# A nanobody on the helices and loops of a DUF433 protein

The surface this nanobody covers, on a bacterial DUF433 domain-containing protein, is a mixed one: a helical patch bearing a phenylalanine, bordered by charged side chains and by loops carrying histidine, glutamine and tryptophan. Every structure and binding outcome here is a computational prediction, and none has been measured.

The target: MRKSRVGKHLVIDPAICHGQLTFAGTRIPVQAVLTFLKMGYSMDRLLSEWPELRREAIEEAVELAAEALLERYPPALTP

The starting nanobody: DVQLVESGGGLVQPGGSLRLSCAASESIDEYEPMAWYRQGPGEQRELVAVIFEEYFFYYADSVKGRFTISRDNAKNMVYLLMSNLRPEDTAVYYCNREDQEPWGQGTQVTVSS

The predicted pose of the binder on its target:
């Protein structure tokens, strides 16, 4: 298996977290950050907890999750 | 519904150790985050530790370096190894799936000299 980049800030590296999607240059899974967002943690709290993360990387993770969701369940088109 | 049962609490002296156990009633996805919480007297329940998979963890600042969360997915178990315990660690400890109902009965940990 090979390391592969996802977007600008994310990576899949077989040697890190069993190949889960992680933030490039870190060992932090995207799942962990999304989980803390679900639990109501603020962006500032996340960046304080994991200083190696960048705001734009977390924003990209959210954007890609939203895109994946909307690709699976697209909004209805208006004629 | 997964039932979670906590055990392993007790009375210990400051500096002591305990290992808490959490037994799940059915298999939990290996990527399902599992957590320990605690609630001291008159306090709100607070997050202590989370395990996201075998190699990624979160610990509250108050317990870093002293507590270790682990899981054994084959046995449907989650553990919290507590070392160098302090009186302020006195609380009911709960195992949960990211702050979701229902909560178990918890297990009491009391640290006093």
């Amino acid at each position: 298996m090979r390391k592969s980049r996802v977007g600008k800030h994310l990576v899949i590296d077989p040697a890190i977290c069993h190949g889960q999607l992680t933030f490039a240059g870190t060992r932090i899974p995207v799942q962990a950050v999304l989980t803390f967002l679900k639990m109501g943690y603020s962006m500032d709290r996340l960046l304080s907890e994991w200083p190696e993360l960048r705001r734009e990387a977390i924003e990209e993770a959210v954007e890609l999750a939203a895109e994946a969701l909307l690709e699976r369940y697209p909004p209805a088109l208006t004629p | 519904d997964v039932q979670l049962v906590e055990s392993g609490g007790g009375l210990v002296q400051p500096g002591g150790s305990l290992r808490l156990s959490c037994a799940a009633s059915e298999s939990i996805d290996e990527y399902e985050p599992m957590a320990w919480y605690r609630q001291g007297p008159g306090e709100q329940r607070e997050l202590v530790a989370v395990i996201f998979e075998e190699y990624f963890f979160y610990y509250a600042d108050s317990v870093k370096g002293r507590f270790t969360i682990s899981r054994d997915n084959a046995k449907n178990m989650v553990y919290l190894l507590m070392s160098n315990l302090r009186p302020e660690d006195t609380a009911v400890y709960y195992c949960n799936r990211e702050d979701q109902e229902p909560w178990g009965q918890g297990t009491q940990v009391t640290v006093s000299s």

Numbering is sequential along each chain, not an antibody scheme. Target residues are identified as such; the rest belong to the nanobody. Each trial mutates the incumbent, the leading design at that point, and is compared with it.

## CDR2, CDR3 and the target's helices

What does V50→T/Y58→R/Q100→N do, across CDR2 and CDR3? The predicted effect is negative, and the model cannot place the variant reliably. V50 and Q100 only graze the target, whereas Y58 lies against target F36 and E49. Putting arginine beside that phenylalanine may be the cost, but the mutations are not separated.

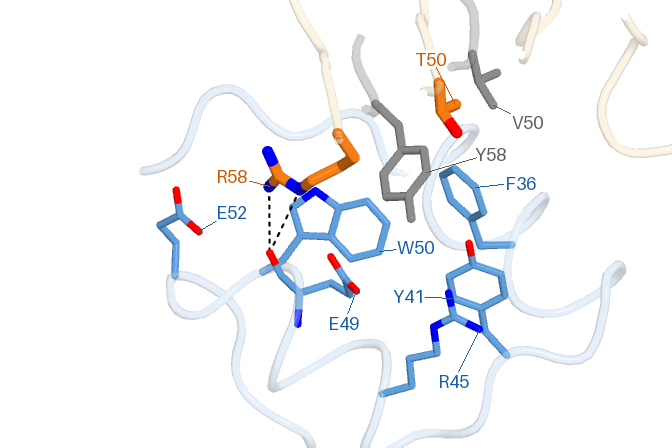
Y58→R and V50→T near target F36, Y41 and E49, with old side chains gray, new ones orange and target residues blue. These views use one predicted model apiece and draw its polar contacts as dashes; the text follows the consensus of the predictions, so the two can differ.

How does F56→I/E98→L fare in the same loops? It is less likely to bind, by the model, and finds no dependable pose. F56 rests on target I28, P29, A32 and W50, while E98 hydrogen-bonds to target T35 and forms a salt bridge with target K38. The variant gives up both the ring and the charge.

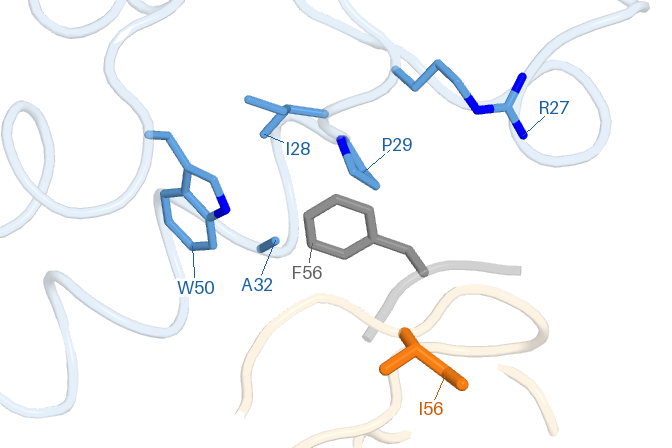
F56→I by target I28, P29 and W50, with the variant laid onto the earlier pose.

What about F56→L/Y59→D, both in CDR2? The predicted effect is negative, with the pose uncertain. Y59 has no lasting contact to lose, so suspicion falls on leucine's fit in the ring's hydrophobic site, though the new charge could also matter.

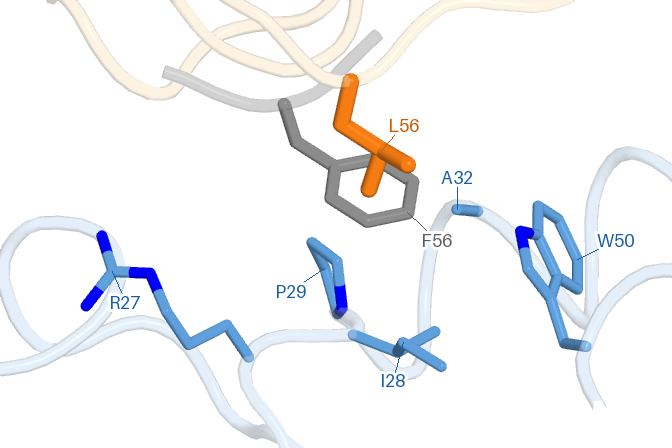
F56→L near target I28, A32 and W50.

What happens when CDR1 joins in, with E30→R/E98→L? The design is more likely to bind, by the model, and becomes the incumbent. E30 made no consistent contact, but R30 leans on target H18 and hydrogen-bonds to it. L98 only brushes target T35 and M39, so the old salt bridge appears dispensable. Y58 also gains a hydrogen bond to target Y41.

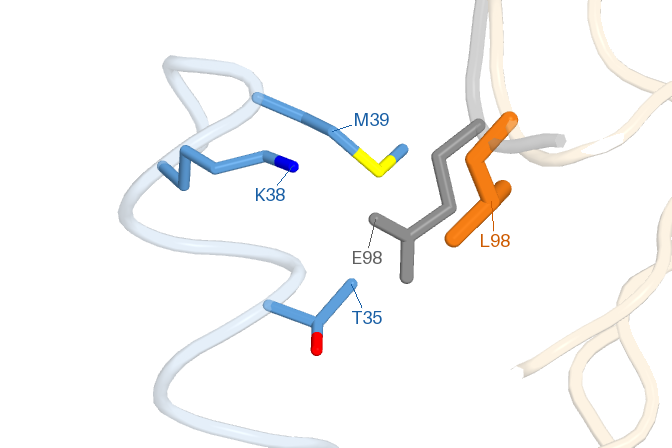
E98→L beside target T35, K38 and M39.

## The aromatics of CDR1 and CDR2

Can CDR2 take F52→M/E53→G/F56→L? The predicted effect is strongly negative, and no clear pose emerges. F52 covers target A32, T35 and F36, and E53 now hydrogen-bonds to target H18 and Q20. Losing these rings and a polar anchor together plausibly strips too much from the loop.

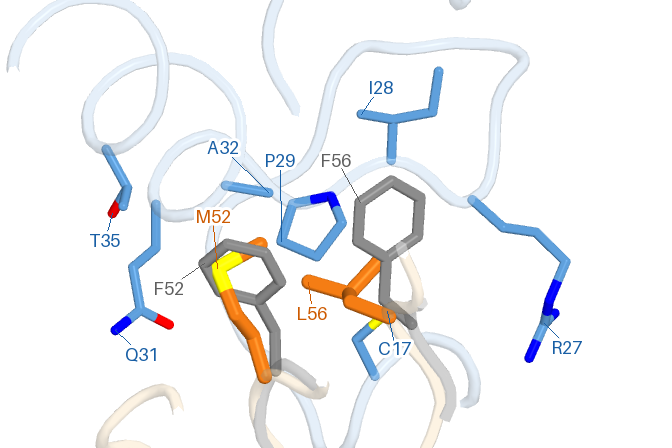
F52→M and F56→L near target I28, A32 and T35, with the variant laid onto the earlier pose.

How about P33→G/F52→H/Y58→N? By the model, binding is much less likely, and placement is unreliable. P33 in CDR1 merely skims target Q31, but F52 and Y58 both meet target F36, which smaller, more polar side chains probably cover poorly.

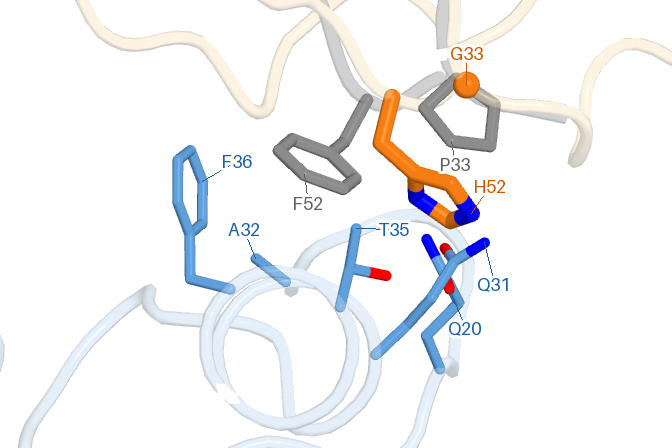
F52→H and P33→G by target Q31, T35 and F36, with the variant laid onto the earlier pose.

What follows from Y31→F/F56→G? The predicted effect is negative, and the nanobody adopts a different pose. Y31 lay against target Q20, with a backbone hydrogen bond to target Q31; F31 meets target R27 instead. Glycine has no side chain for the hydrophobic site, which may explain the move.

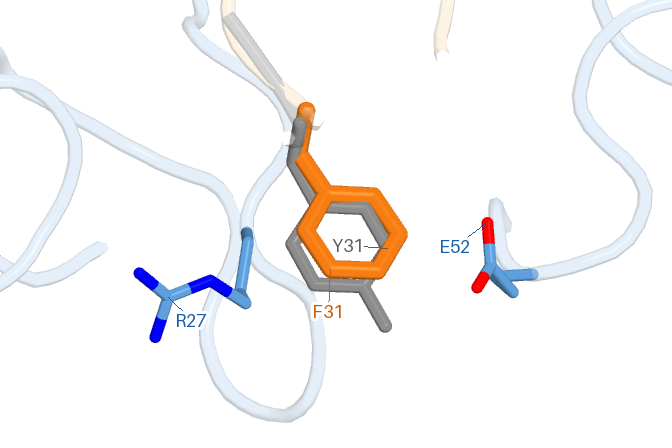
Y31→F with target R27 and E52, the old binder laid onto the new pose.

What of F52→Y/Y55→L/F56→L? The model rates this far less likely to bind and cannot settle on a pose. It brings a hydroxyl to F52's largely nonpolar site, removes the Y55 ring from target H18 and shrinks F56. Any of these could be responsible.

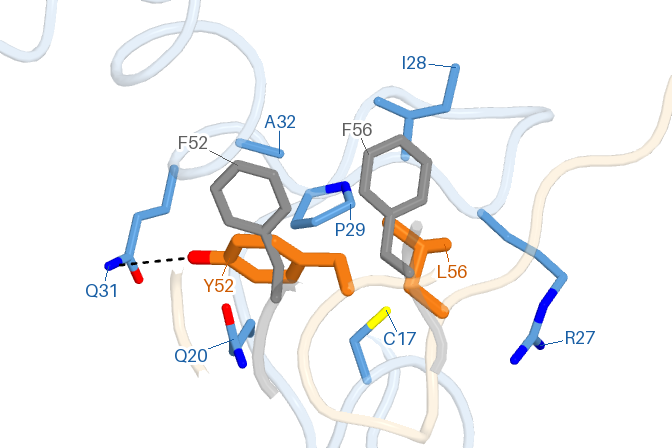
F52→Y and F56→L near target I28, Q31 and A32.

Does Y31→F/P33→I suit CDR1? Its predicted effect is negative. F31 moves to target H18, and I33 fits against target Q31 and A32. However, F52 leaves target T35 and E53 loses its hydrogen bond to target H18, so the new packing may come at CDR2's expense.

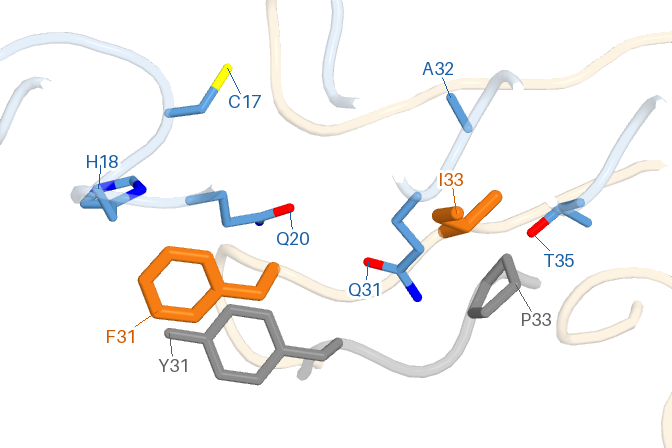
Y31→F and P33→I by target H18, Q31 and A32.

Where does E32→L/F56→I/Y58→A lead? The predicted effect is positive, giving a new incumbent in a shifted pose. I56 sits against target I28 and F36, and A58 against target F36, M39 and Y41, although tyrosine's hydrogen bonds are gone. L32 grazes target Q20, where E32 had no regular contact, and D29 gains a hydrogen bond to target H18.

F56→I appeared in a losing variant earlier, so context seems to matter. Perhaps smaller side chains at both 56 and 58 let CDR2 settle differently.

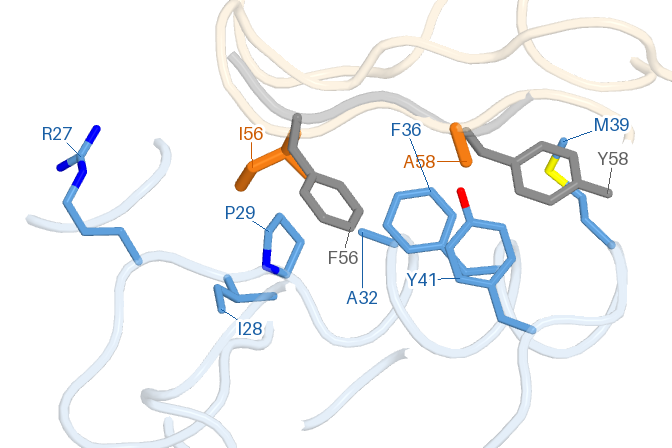
F56→I and Y58→A near target I28, F36, M39 and Y41, with the old binder laid onto the new pose.

## CDR1 and the target's histidine loop

What does D29→S/R30→D/P33→E bring? Binding is less likely, by the model. S29 loses aspartate's hydrogen bond to target H18, D30 only skims that histidine, and E33 meets target Q31 more loosely than proline did. L32 gains contacts as Y31 sheds them, apparently without compensating.

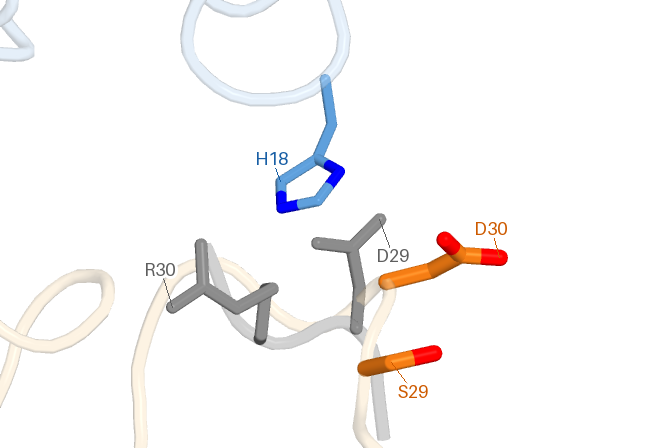
D29→S and R30→D beside target H18.

How does Y31→P/I56→V/A58→G turn out? The predicted effect is sharply negative, with no trustworthy pose. Y31 had reached target C17, H18 and R27, and proline can constrain its backbone. Valine and glycine each remove a carbon beside target F36, possibly leaving gaps.

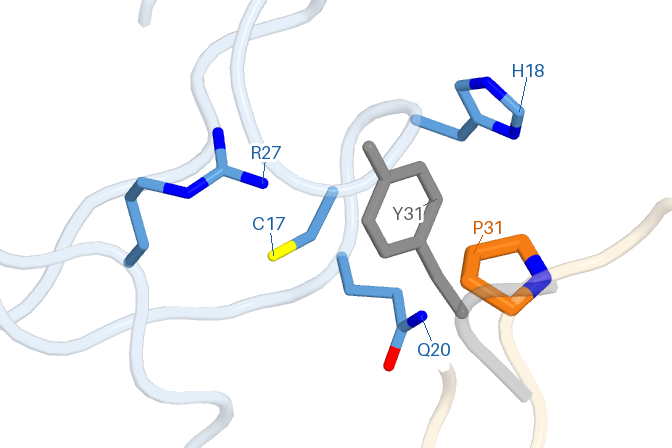
Y31→P near target C17, H18 and R27, with the variant laid onto the earlier pose.

What about E53→R/Y55→P/L98→F, over in CDR2 and CDR3? The variant is much less likely to bind, by the model. E53 and Y55 were only lightly engaged; R53 now forms a salt bridge with target E52, and F98 extends beyond target T35 to target Q31 and A32. These gains, set against losses at Y31, P33 and V50, do not explain so large a drop, though P55 might distort CDR2.

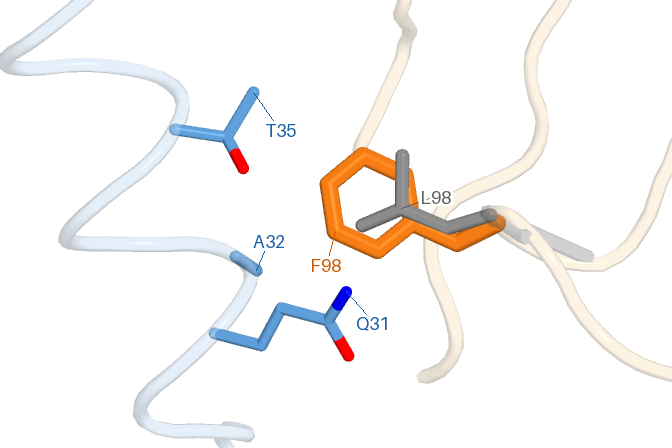
L98→F by target Q31, A32 and T35, with the old binder laid onto the new pose.

Back in CDR1, what comes of D29→A/Y31→I/P33→N? The model predicts a large negative effect. A29 cannot keep the side-chain hydrogen bond to target H18, I31 drops tyrosine's contacts, and N33 only grazes target Q31. CDR1 seems to loosen at several points together.

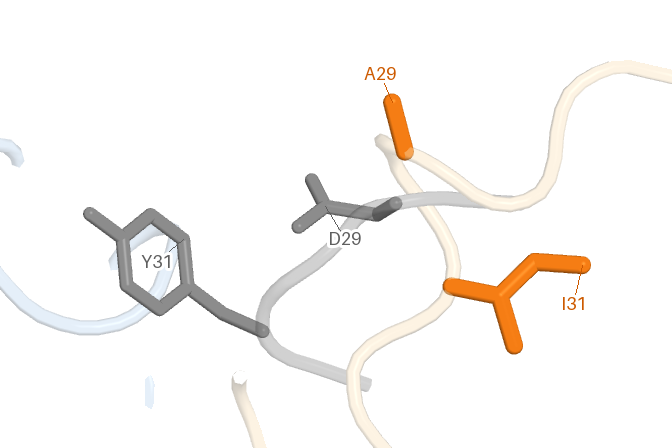
Y31→I and D29→A, with the old binder laid onto the new pose and no target residue close enough to draw.

## Where CDR1 and CDR2 flank the helices

What does D29→E/F57→M change? The predicted effect is negative. Glutamate keeps the charge yet disengages from target H18, suggesting that length matters. In CDR2, M57 brushes target F36 and W50 much as F57 did.

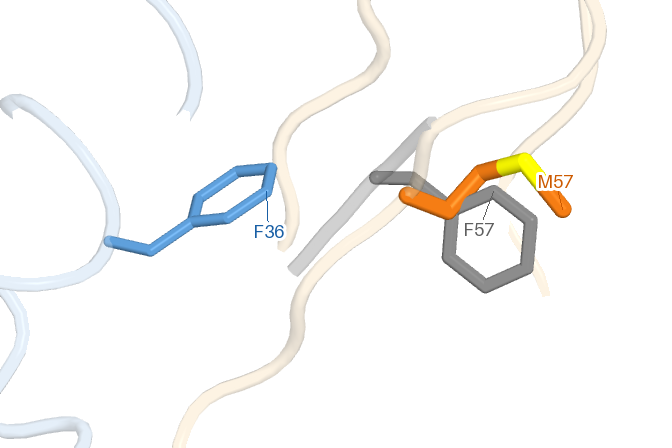
F57→M beside target F36.

And D29→E/E53→L/F57→H? This is also less likely to bind, by the model. L53 and H57 remain peripheral, like their predecessors. Again E29 leaves target H18 and Y31 loses target C17 and R27, which points toward the shared mutation without isolating it.

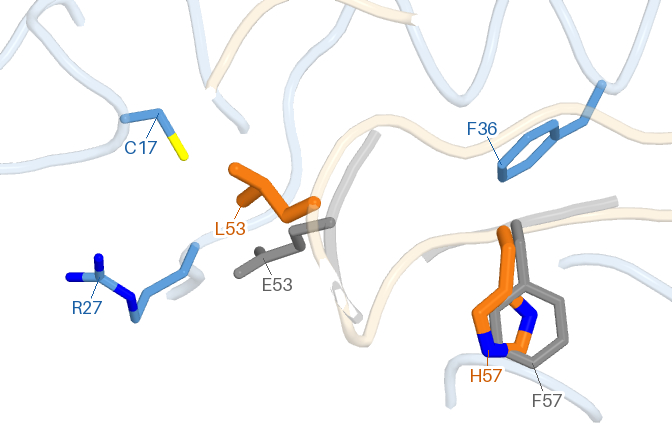
F57→H and E53→L near target C17, R27 and F36.

What is the result of Y31→I/E53→T/F57→L? The predicted effect is positive, and this becomes the incumbent. I31 gives up tyrosine's contacts, T53 stays clear of the target, and L57 skims target F36 and W50.

The gains lie elsewhere: D29 switches to a backbone hydrogen bond with target H18, R30 leans on that histidine, and L32 meets target C17. CDR1 appears to reseat itself. Unlike the earlier Y31→I variant, this one retains D29 and P33.

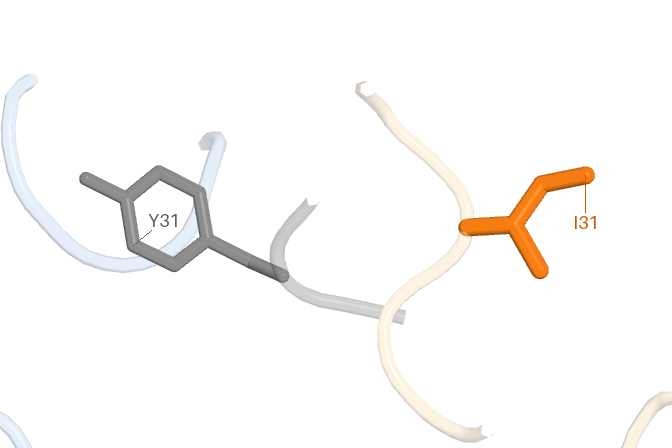
Y31→I, with the old binder laid onto the new pose and no target residue close enough to draw.

How does I56→D/L98→Y fare? By the model, it is far less likely to bind, and its pose is unresolved. I56 nestles among target I28, F36 and W50, where burying a charge is probably costly. Tyrosine also adds bulk where L98 meets target T35.

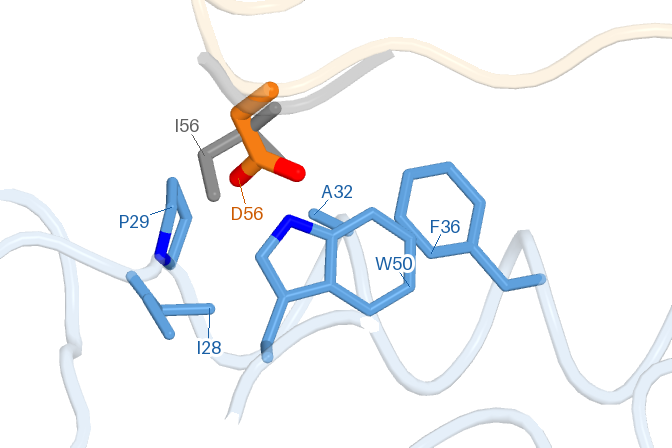
I56→D by target I28, F36 and W50, with the variant laid onto the earlier pose.

## The whole interface

The overall best design carries E30→R/Y31→I/E32→L/E53→T/F56→I/F57→L/Y58→A/E98→L. It is much more likely to bind than the start, by the model, although confidence in its interface is only moderate.

Its sequence: DVQLVESGGGLVQPGGSLRLSCAASESIDRILPMAWYRQGPGEQRELVAVIFTEYILAYADSVKGRFTISRDNAKNMVYLLMSNLRPEDTAVYYCNRLDQEPWGQGTQVTVSS

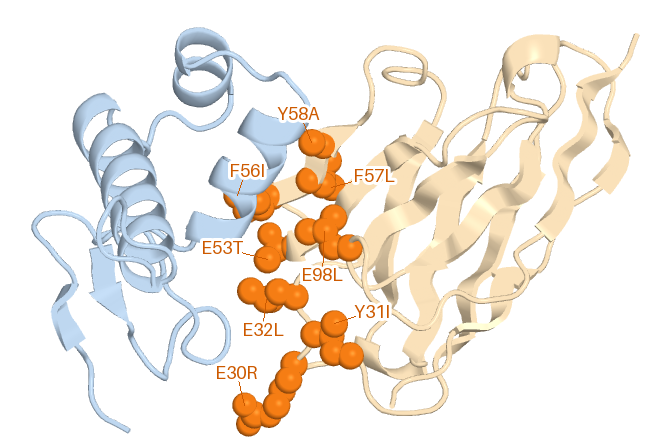
The final complex, with the target pale blue, the binder pale orange and side chains that differ from the start as orange spheres.

The predictions favor hydrophobic cover for target F36 and its neighbors: valine at 50, phenylalanine at 52, isoleucine at 56 and alanine at 58, with leucines at 47 and 98 against target M39 and T35. Y55 adds a ring against target W50 and a hydrogen bond to target E52.

At the target's histidine loop, they favor D29 and R30 beside H18, with L32 against target C17, Q20 and P29. In the framework, D61 and K64, never mutated here, form salt bridges with target R45 and E49, respectively.

Mutations always came in groups, so the cautions are inferences. The predictions argue against replacing D29, P33 or F52, putting leucine or a charge at 56, and introducing glycine or proline into the contacting loops.